Target, a DUF2116 family Zn-ribbon domain-containing protein: MERSCLDCGGLVRGRSDKKFCDDACRNNYNNRIHAEHDLLVKKINQILRRNRAILISMVPNGKSKIAKSRLMKAGFDFDYHTHYLHTQNGKTYFFCYEFGYLDLANDELLLIKREEYKWKQDK

Starting binder, a 65-residue minibinder: MSEELLAAMIDHMRDLVQEYERNGSREARAIYLDLIALLASEGLDDNPEVREIARRFREAWKRLQ

In silico complex, binder last:
Amino acid sequence: MERSCLDCGGLVRGRSDKKFCDDACRNNYNNRIHAEHDLLVKKINQILRRNRAILISMVPNGKSKIAKSRLMKAGFDFDYHTHYLHTQNGKTYFFCYEFGYLDLANDELLLIKREEYKWKQDK
Amino acid sequence: MSEELLAAMIDHMRDLVQEYERNGSREARAIYLDLIALLASEGLDDNPEVREIARRFREAWKRLQ
């Protein structure tokens, strides 16, 4: 079987577990992989931050009923959320940071601002 | 607030309290507390259905301590 360097594609000689021509190829490969992973994290974070910014504009007083279509038109990405709750009754509650969105009839949502992300009173 | 919205909120609160009763879900508790606070801010926490749900939550909370 042909063994190719993971960085440059050149022929690799020596032990069967050798994956790189030399330390330079190994370092270059690892740097590219690290940079690619950082870009993915940054991209996902950007989507989540945009979603949050949209919710801030739509929920100025901590709650709002809104059509899903208005969120979509504003550029809200429903595929990205920070967390969720599935209940045994089959309902799902999605969150984007301090905001939750609960399904209503007629493709509407109730948007609420959660206080749990705000350290304060332990009364 | 409309009657339809109130009914939807009550339905969600029942679902969340039932989930909390079943497993002590911290997420269900947190969402429930946000909803009851919202209803209280609208003066709707005296509603008989809301009061019954709140009673259920309080009983579950005591049991899970």

The site consists of target strands bearing Leu85, Tyr93, Phe95, Leu102 and Ile112, edged by Lys63, Lys91 and the loop residues Gln88, Asn89 and Arg114. The binder meets it with the first two of its three helices. All structures and binding effects described here are predicted by computation, not measured in a laboratory. Each variant is compared with the template, the best design so far. Substituted residues always belong to the binder, and their contact partners to the target.

The first variant has leucine in place of His12, glutamate in place of Arg22 and phenylalanine in place of Leu35. His12 hydrogen-bonds to target Tyr93 and the Asp103 backbone, Arg22 hydrogen-bonds to Gln88, and Leu35 rests on Leu102. The combination is disfavored by the calculation. Leu12 keeps nonpolar contact, Glu22 only grazes Gln88, and Phe35 lies against Ile112 instead. The missing hydrogen bonds are a plausible cause.

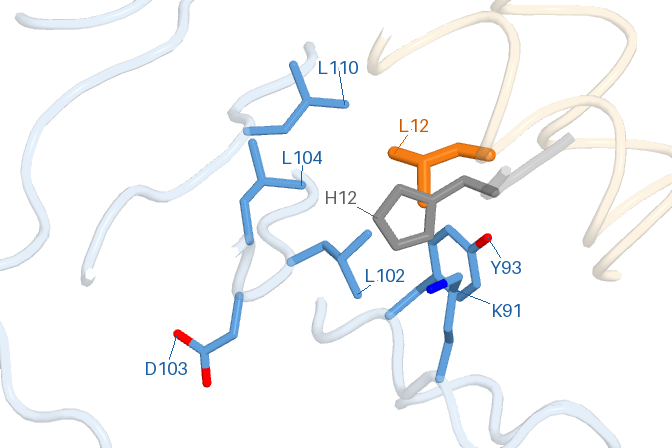
Leucine in place of His12 near target Tyr93 and Asp103, with the old side chain gray, the new one orange and target residues blue. Dashes in these pictures mark polar contacts in a single prediction; the description keeps to bonds found in a majority of the models.

Next come lysine in place of Arg22, arginine in place of Glu27 and methionine in place of Leu38. The originals contact target Gln88, Leu85 and Arg114, and Lys63, respectively. A large predicted loss follows, with no reliable binding pose. Reversing the charge at position 27 removes a salt bridge to Arg114 and may introduce repulsion.

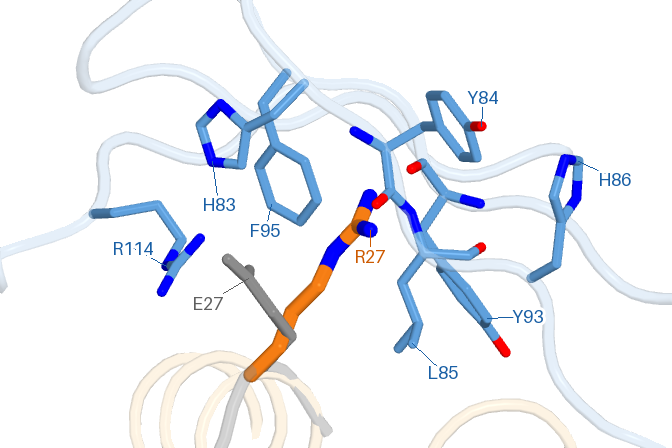
Arginine in place of Glu27, laid onto the template's pose near target Leu85 and Arg114.

Alanine in place of Leu5, which touches target Leu104, is combined with tyrosine in place of Trp61 and phenylalanine in place of Leu64, both outside the interface. This variant scores level with the template and is not kept. Ala5 makes little contact, but binder Ala8 now meets Leu104, perhaps compensating.

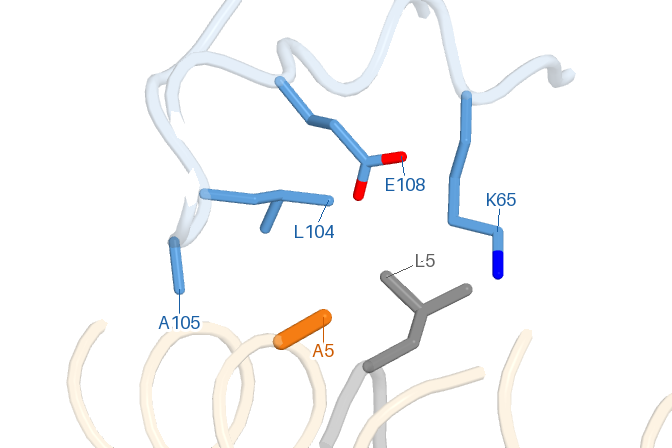
Alanine in place of Leu5 near target Leu104 and Ala105.

Tyrosine in place of Met9 and valine in place of Leu35 alter contacts with target Leu110 and Leu102, respectively. The pair is predicted to diminish binding. Tyr9 covers Leu104 and Leu110, while Val35 only brushes Leu110 and Ile112, so the shorter valine may leave a gap.

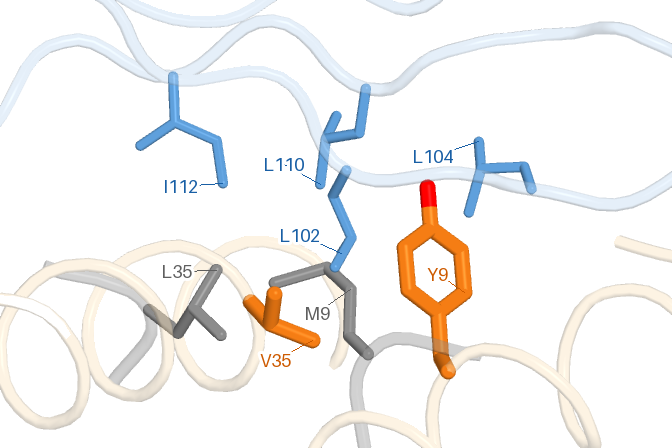
Tyrosine in place of Met9 and valine in place of Leu35 near target Leu102 and Leu110.

Another variant has glutamine in place of Leu16, asparagine in place of Arg22 and tyrosine in place of Glu27, residues that engage target Tyr93, Gln88 and Arg114, respectively. It scores far below the template and finds no dependable pose. A polar amide may suit the Tyr93 ring poorly, and the salt bridge is again removed.

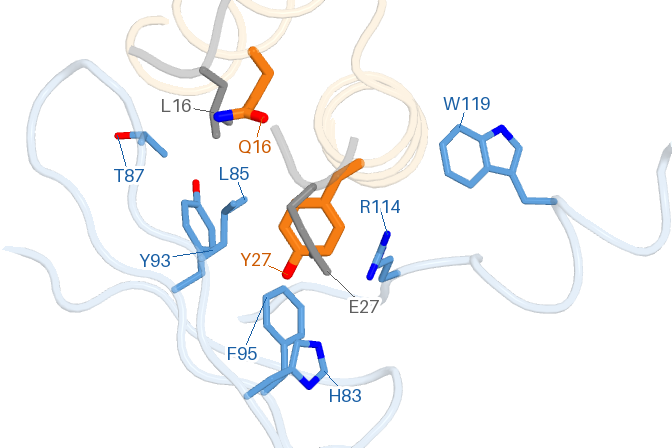
Glutamine in place of Leu16 and tyrosine in place of Glu27 near target Tyr93 and Arg114.

Binder Asp15 hydrogen-bonds to target Thr87, Asn89 and Tyr93. Glutamate in place of Asp15 is tested with serine in place of Glu27, the partner of Arg114, and tyrosine in place of the noncontacting Ser41. The calculation strongly disfavors the set and leaves its placement uncertain. Glutamate keeps the charge but may be too long for this polar network.

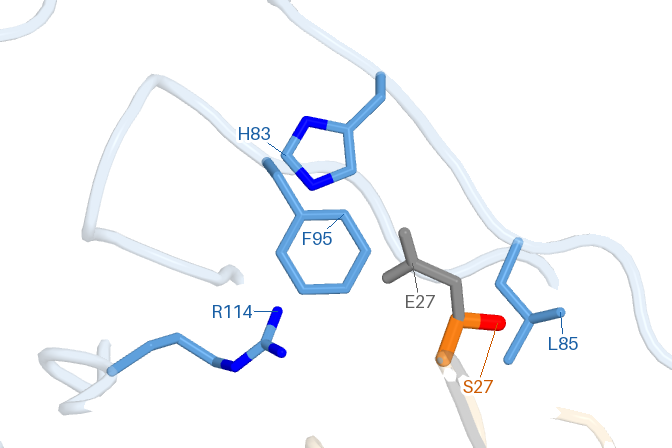
Serine in place of Glu27, laid onto the template's pose near target Leu85 and Arg114.

The same two acidic sites then receive serine in place of Asp15 and glutamine in place of Glu27, along with isoleucine in place of Leu38, which lies against target Lys63. This is expected to be a much weaker binder, and no clear pose emerges. Losing both carboxylates probably matters on such a basic surface.

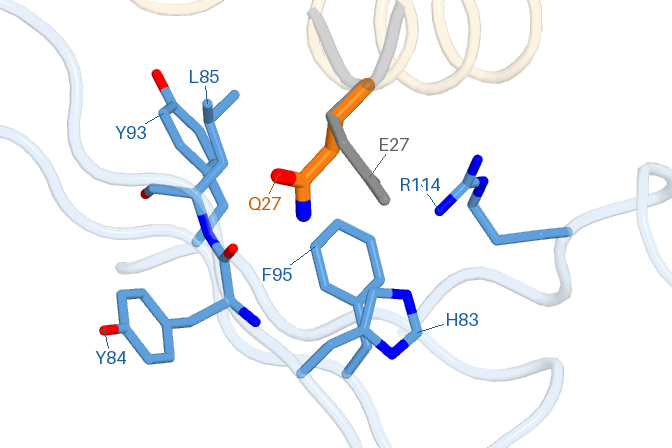
Glutamine in place of Glu27, laid onto the template's pose near target Phe95 and Arg114.

Arginine in place of Gln18, a hydrogen-bond partner of target Asn89, accompanies arginine in place of Glu27 and isoleucine in place of Leu38, beside Arg114 and Lys63. The predicted loss is large, and the complex is poorly defined. Added positive charge is a likely cause, although Glu27 is never replaced alone.

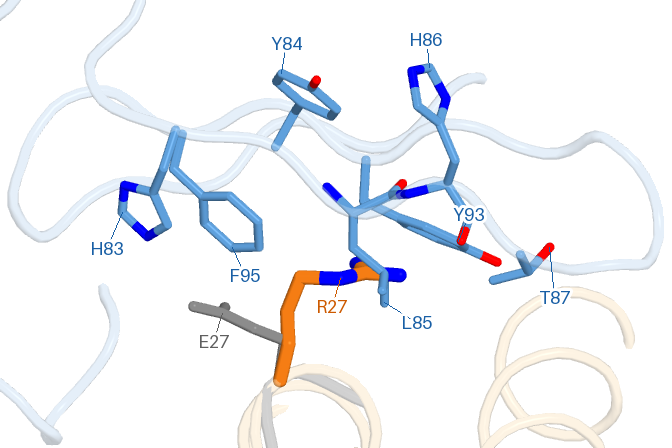
Arginine in place of Glu27, laid onto the template's pose near target Leu85 and Phe95.

Asparagine in place of Asp15, within the network around target Thr87, is paired with tyrosine in place of Leu35, next to Leu102. The variant scores far below the template, without a trustworthy pose. The neutral amide may be a poorer hydrogen-bond acceptor, or the tyrosine may crowd the interface.

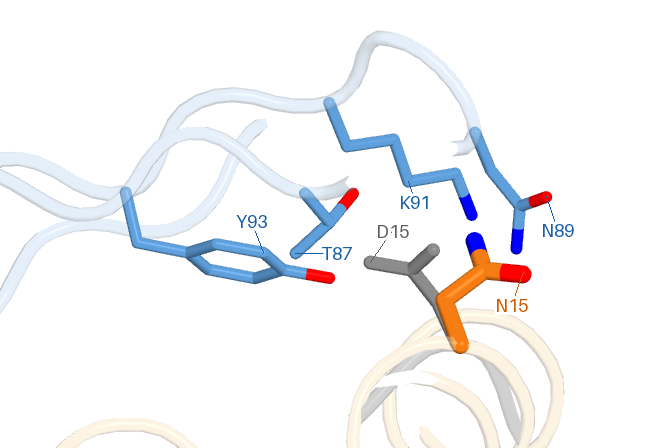
Asparagine in place of Asp15, laid onto the template's pose near target Thr87, Asn89 and Tyr93.

Isoleucine in place of Asp34, which forms a salt bridge with target Arg114, comes with aspartate in place of both Asn47 and Arg58, neither in steady contact. The set is favored by the calculation and becomes the template. Ile34 nestles against Ile112 and Arg114, and binder Glu27 gains contact with His83 and Phe95, while Arg22 loses its hydrogen bond. Better nonpolar packing may explain the result, though the more negative overall charge could also contribute.

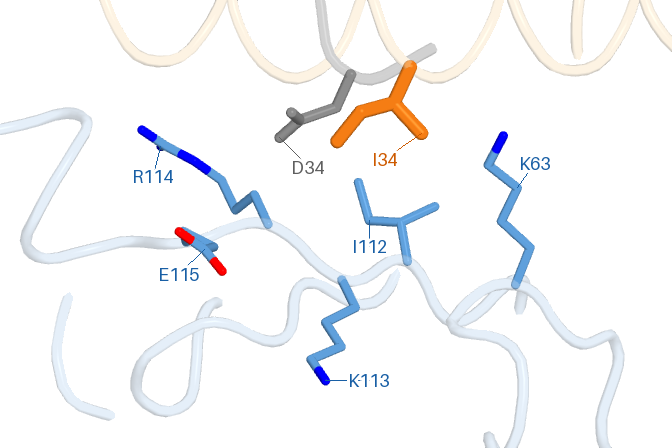
Isoleucine in place of Asp34 near target Ile112 and Arg114.

On this template, glutamate in place of His12 and methionine in place of Leu38 change the partners of target Tyr93, Asp103 and Lys63. Together they are predicted to diminish binding sharply, leaving no reliable pose. Glutamate lacks histidine's ring and hydrogen-bond donor, which may be needed here.

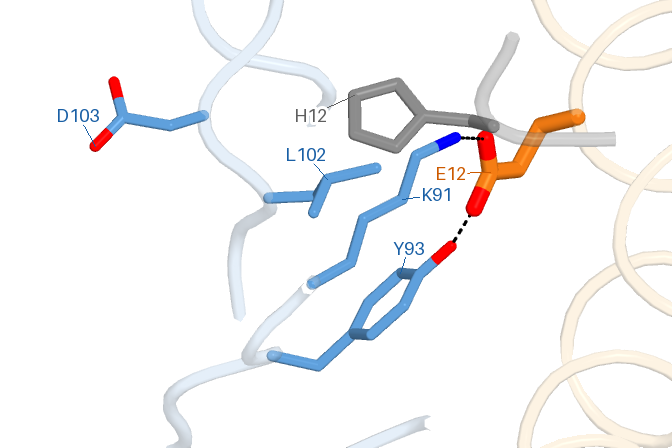
Glutamate in place of His12 near target Tyr93, Leu102 and Asp103.

Tyrosine in place of Asp15, the partner of target Thr87, Asn89 and Tyr93, is joined by leucine in place of Ala28, which grazes Leu85. A much weaker binder is expected, and its position is unresolved. A bulky ring is unlikely to reproduce aspartate's compact hydrogen bonding.

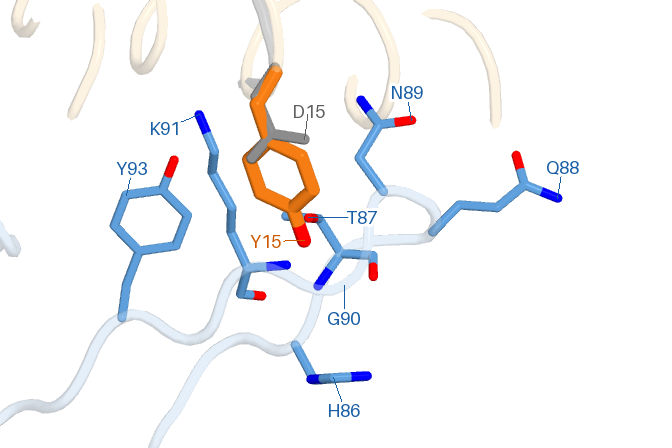
Tyrosine in place of Asp15, laid onto the template's pose near target Thr87, Asn89 and Tyr93.

Aspartate in place of Arg29 alters a glancing contact with target Trp119, and tryptophan in place of Ile31 alters a residue seated among Tyr93, Phe95, Leu102 and Ile112. The calculation heavily disfavors the pair and settles on no pose. Tryptophan is probably too large for this hydrophobic patch.

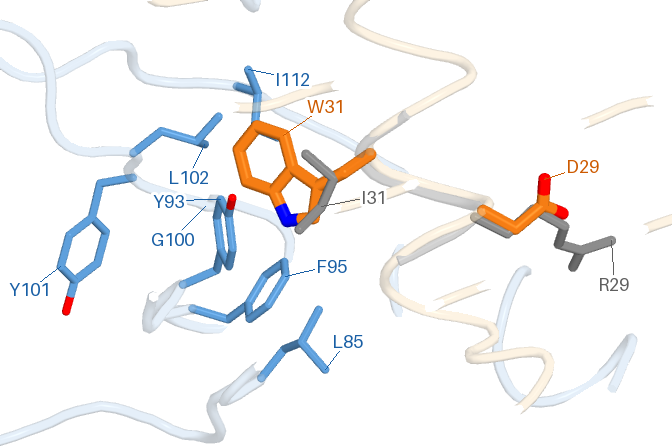
Aspartate in place of Arg29 and tryptophan in place of Ile31, laid onto the template's pose near target Tyr93 and Phe95.

Leucine in place of Met9, by now without steady target contact, is combined with glutamate in place of Ala30, which touches Arg114. The result is a predicted gain, and both substitutions enter the template. Glu30 takes over the Arg114 salt bridge from binder Glu27, which also leaves His83. Leu9 skims Leu104 and Leu110, and binder Leu5 reaches Lys65. The relocated salt bridge may be better placed, but its effect is not isolated.

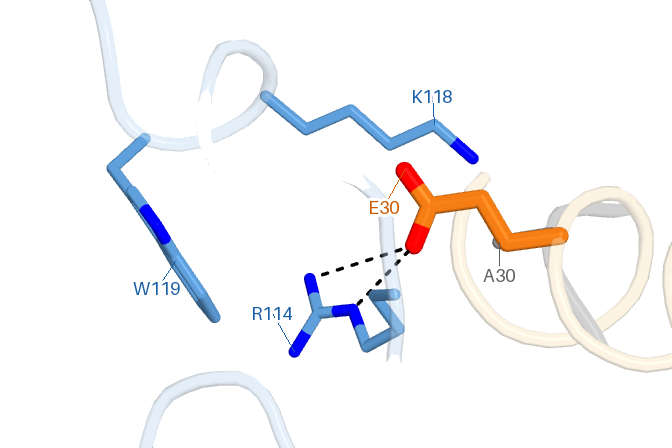
Glutamate in place of Ala30 near target Arg114 and Lys118.

A further variant has serine in place of both Ala8 and Ala37, and tyrosine in place of Leu38. Ala8 brushes target Leu104, Ala37 has no steady partner, and Leu38 touches Lys63. Predicted binding is essentially unchanged, so the template stands. Ser8 meets Leu104, Ser37 grazes Lys63, and Tyr38 spans Lys63 and Leu110, added contact that brings no evident benefit.

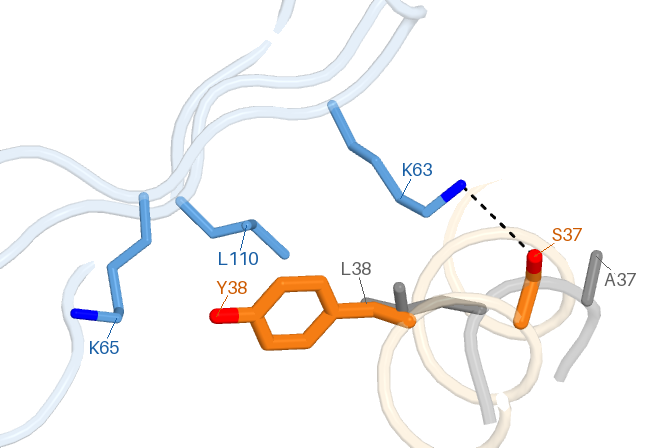
Serine in place of Ala37 and tyrosine in place of Leu38 near target Lys63 and Leu110.

Valine in place of Asp11, isoleucine in place of Arg22 and arginine in place of Glu30 affect contacts with target Lys91, Gln88 and Arg114, respectively. The predicted loss is severe, with no credible pose. The salt bridges to Lys91 and Arg114 cannot form, and Arg30 probably repels the latter.

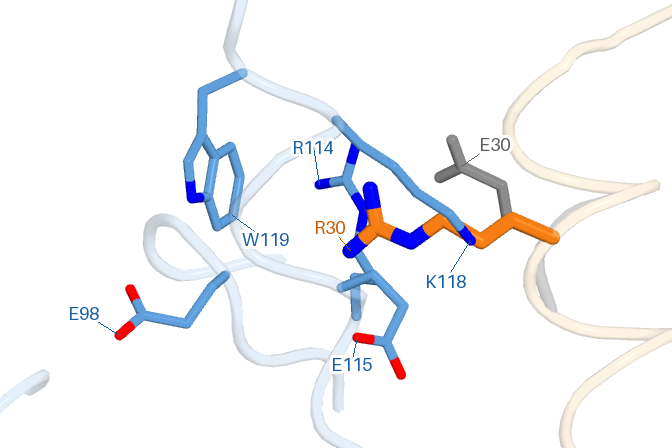
Arginine in place of Glu30, laid onto the template's pose near target Arg114 and Lys118.

Asparagine in place of Arg22, which rests on target Gln88, is tried with glutamate in place of Ala28, at the edge of Leu85. This variant scores far below the template and has no well-defined pose. Asparagine may be too short to reach Gln88, or glutamate may fit poorly beside the leucine.

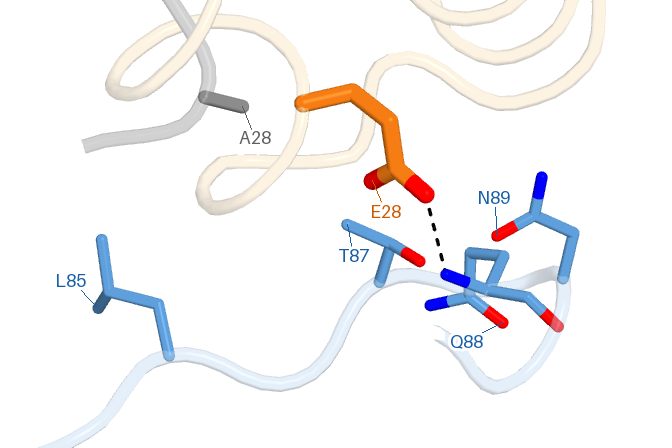
Glutamate in place of Ala28 near target Leu85 and Thr87.

Phenylalanine in place of His12, the partner of target Tyr93 and Asp103, comes with tyrosine in place of Arg22, beside Gln88, and leucine in place of Ser25, which skims Leu85. The set is strongly disfavored by the calculation, and no reliable pose remains. Phenylalanine supplies a ring without hydrogen bonds, suggesting that histidine's polar nitrogens matter.

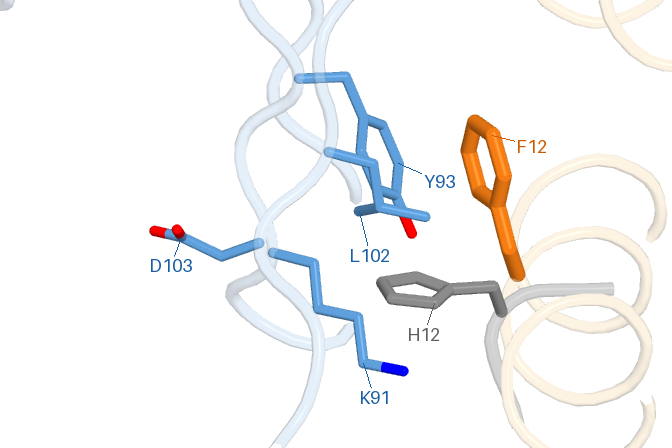
Phenylalanine in place of His12 near target Tyr93 and Asp103.

The best design overall carries Leu9, Glu30, Ile34, Asp47 and Asp58. It scores above the starting binder, and its interface is predicted with confidence.

Final binder: MSEELLAALIDHMRDLVQEYERNGSREAREIYLILIALLASEGLDDDPEVREIARRFDEAWKRLQ

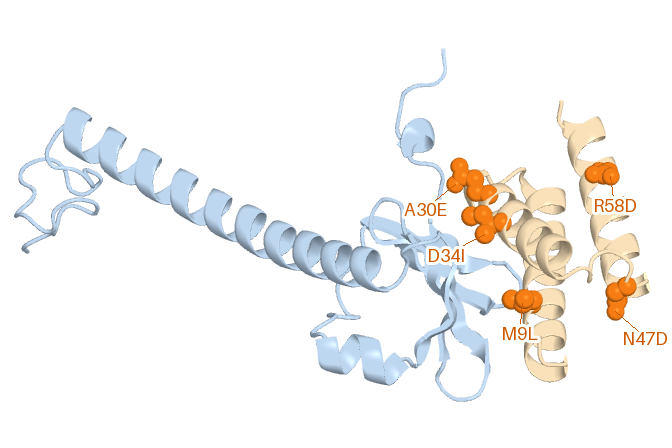
The final complex, with the target pale blue, the binder pale orange and side chains that differ from the start as orange spheres.

The predictions favor a binder that combines precise hydrogen bonding, medium-sized hydrophobic side chains and acidic partners for the target's basic rim, although every variant changes several positions at once. On the first helix, they favor histidine at 12 for target Tyr93 and the Asp103 backbone, aspartate at 15 for Thr87, Asn89 and Tyr93, and leucine at 16 against Tyr93. Binder Asp11, Gln18, Glu19 and Arg22 complete the contacts along target Gln88 to Lys91. On the second helix, they favor isoleucine at 31 and 34 over the patch formed by target Tyr93, Phe95 and Ile112, with glutamate at 27 and 30 near Arg114. Binder positions 5, 8, 37 and 38 appear more tolerant. Replacing His12, Asp15, Arg22, Glu27 or Leu35, adding bulk at 28 or 31, and placing positive charge near target Arg114 all accompany predicted losses and are best avoided.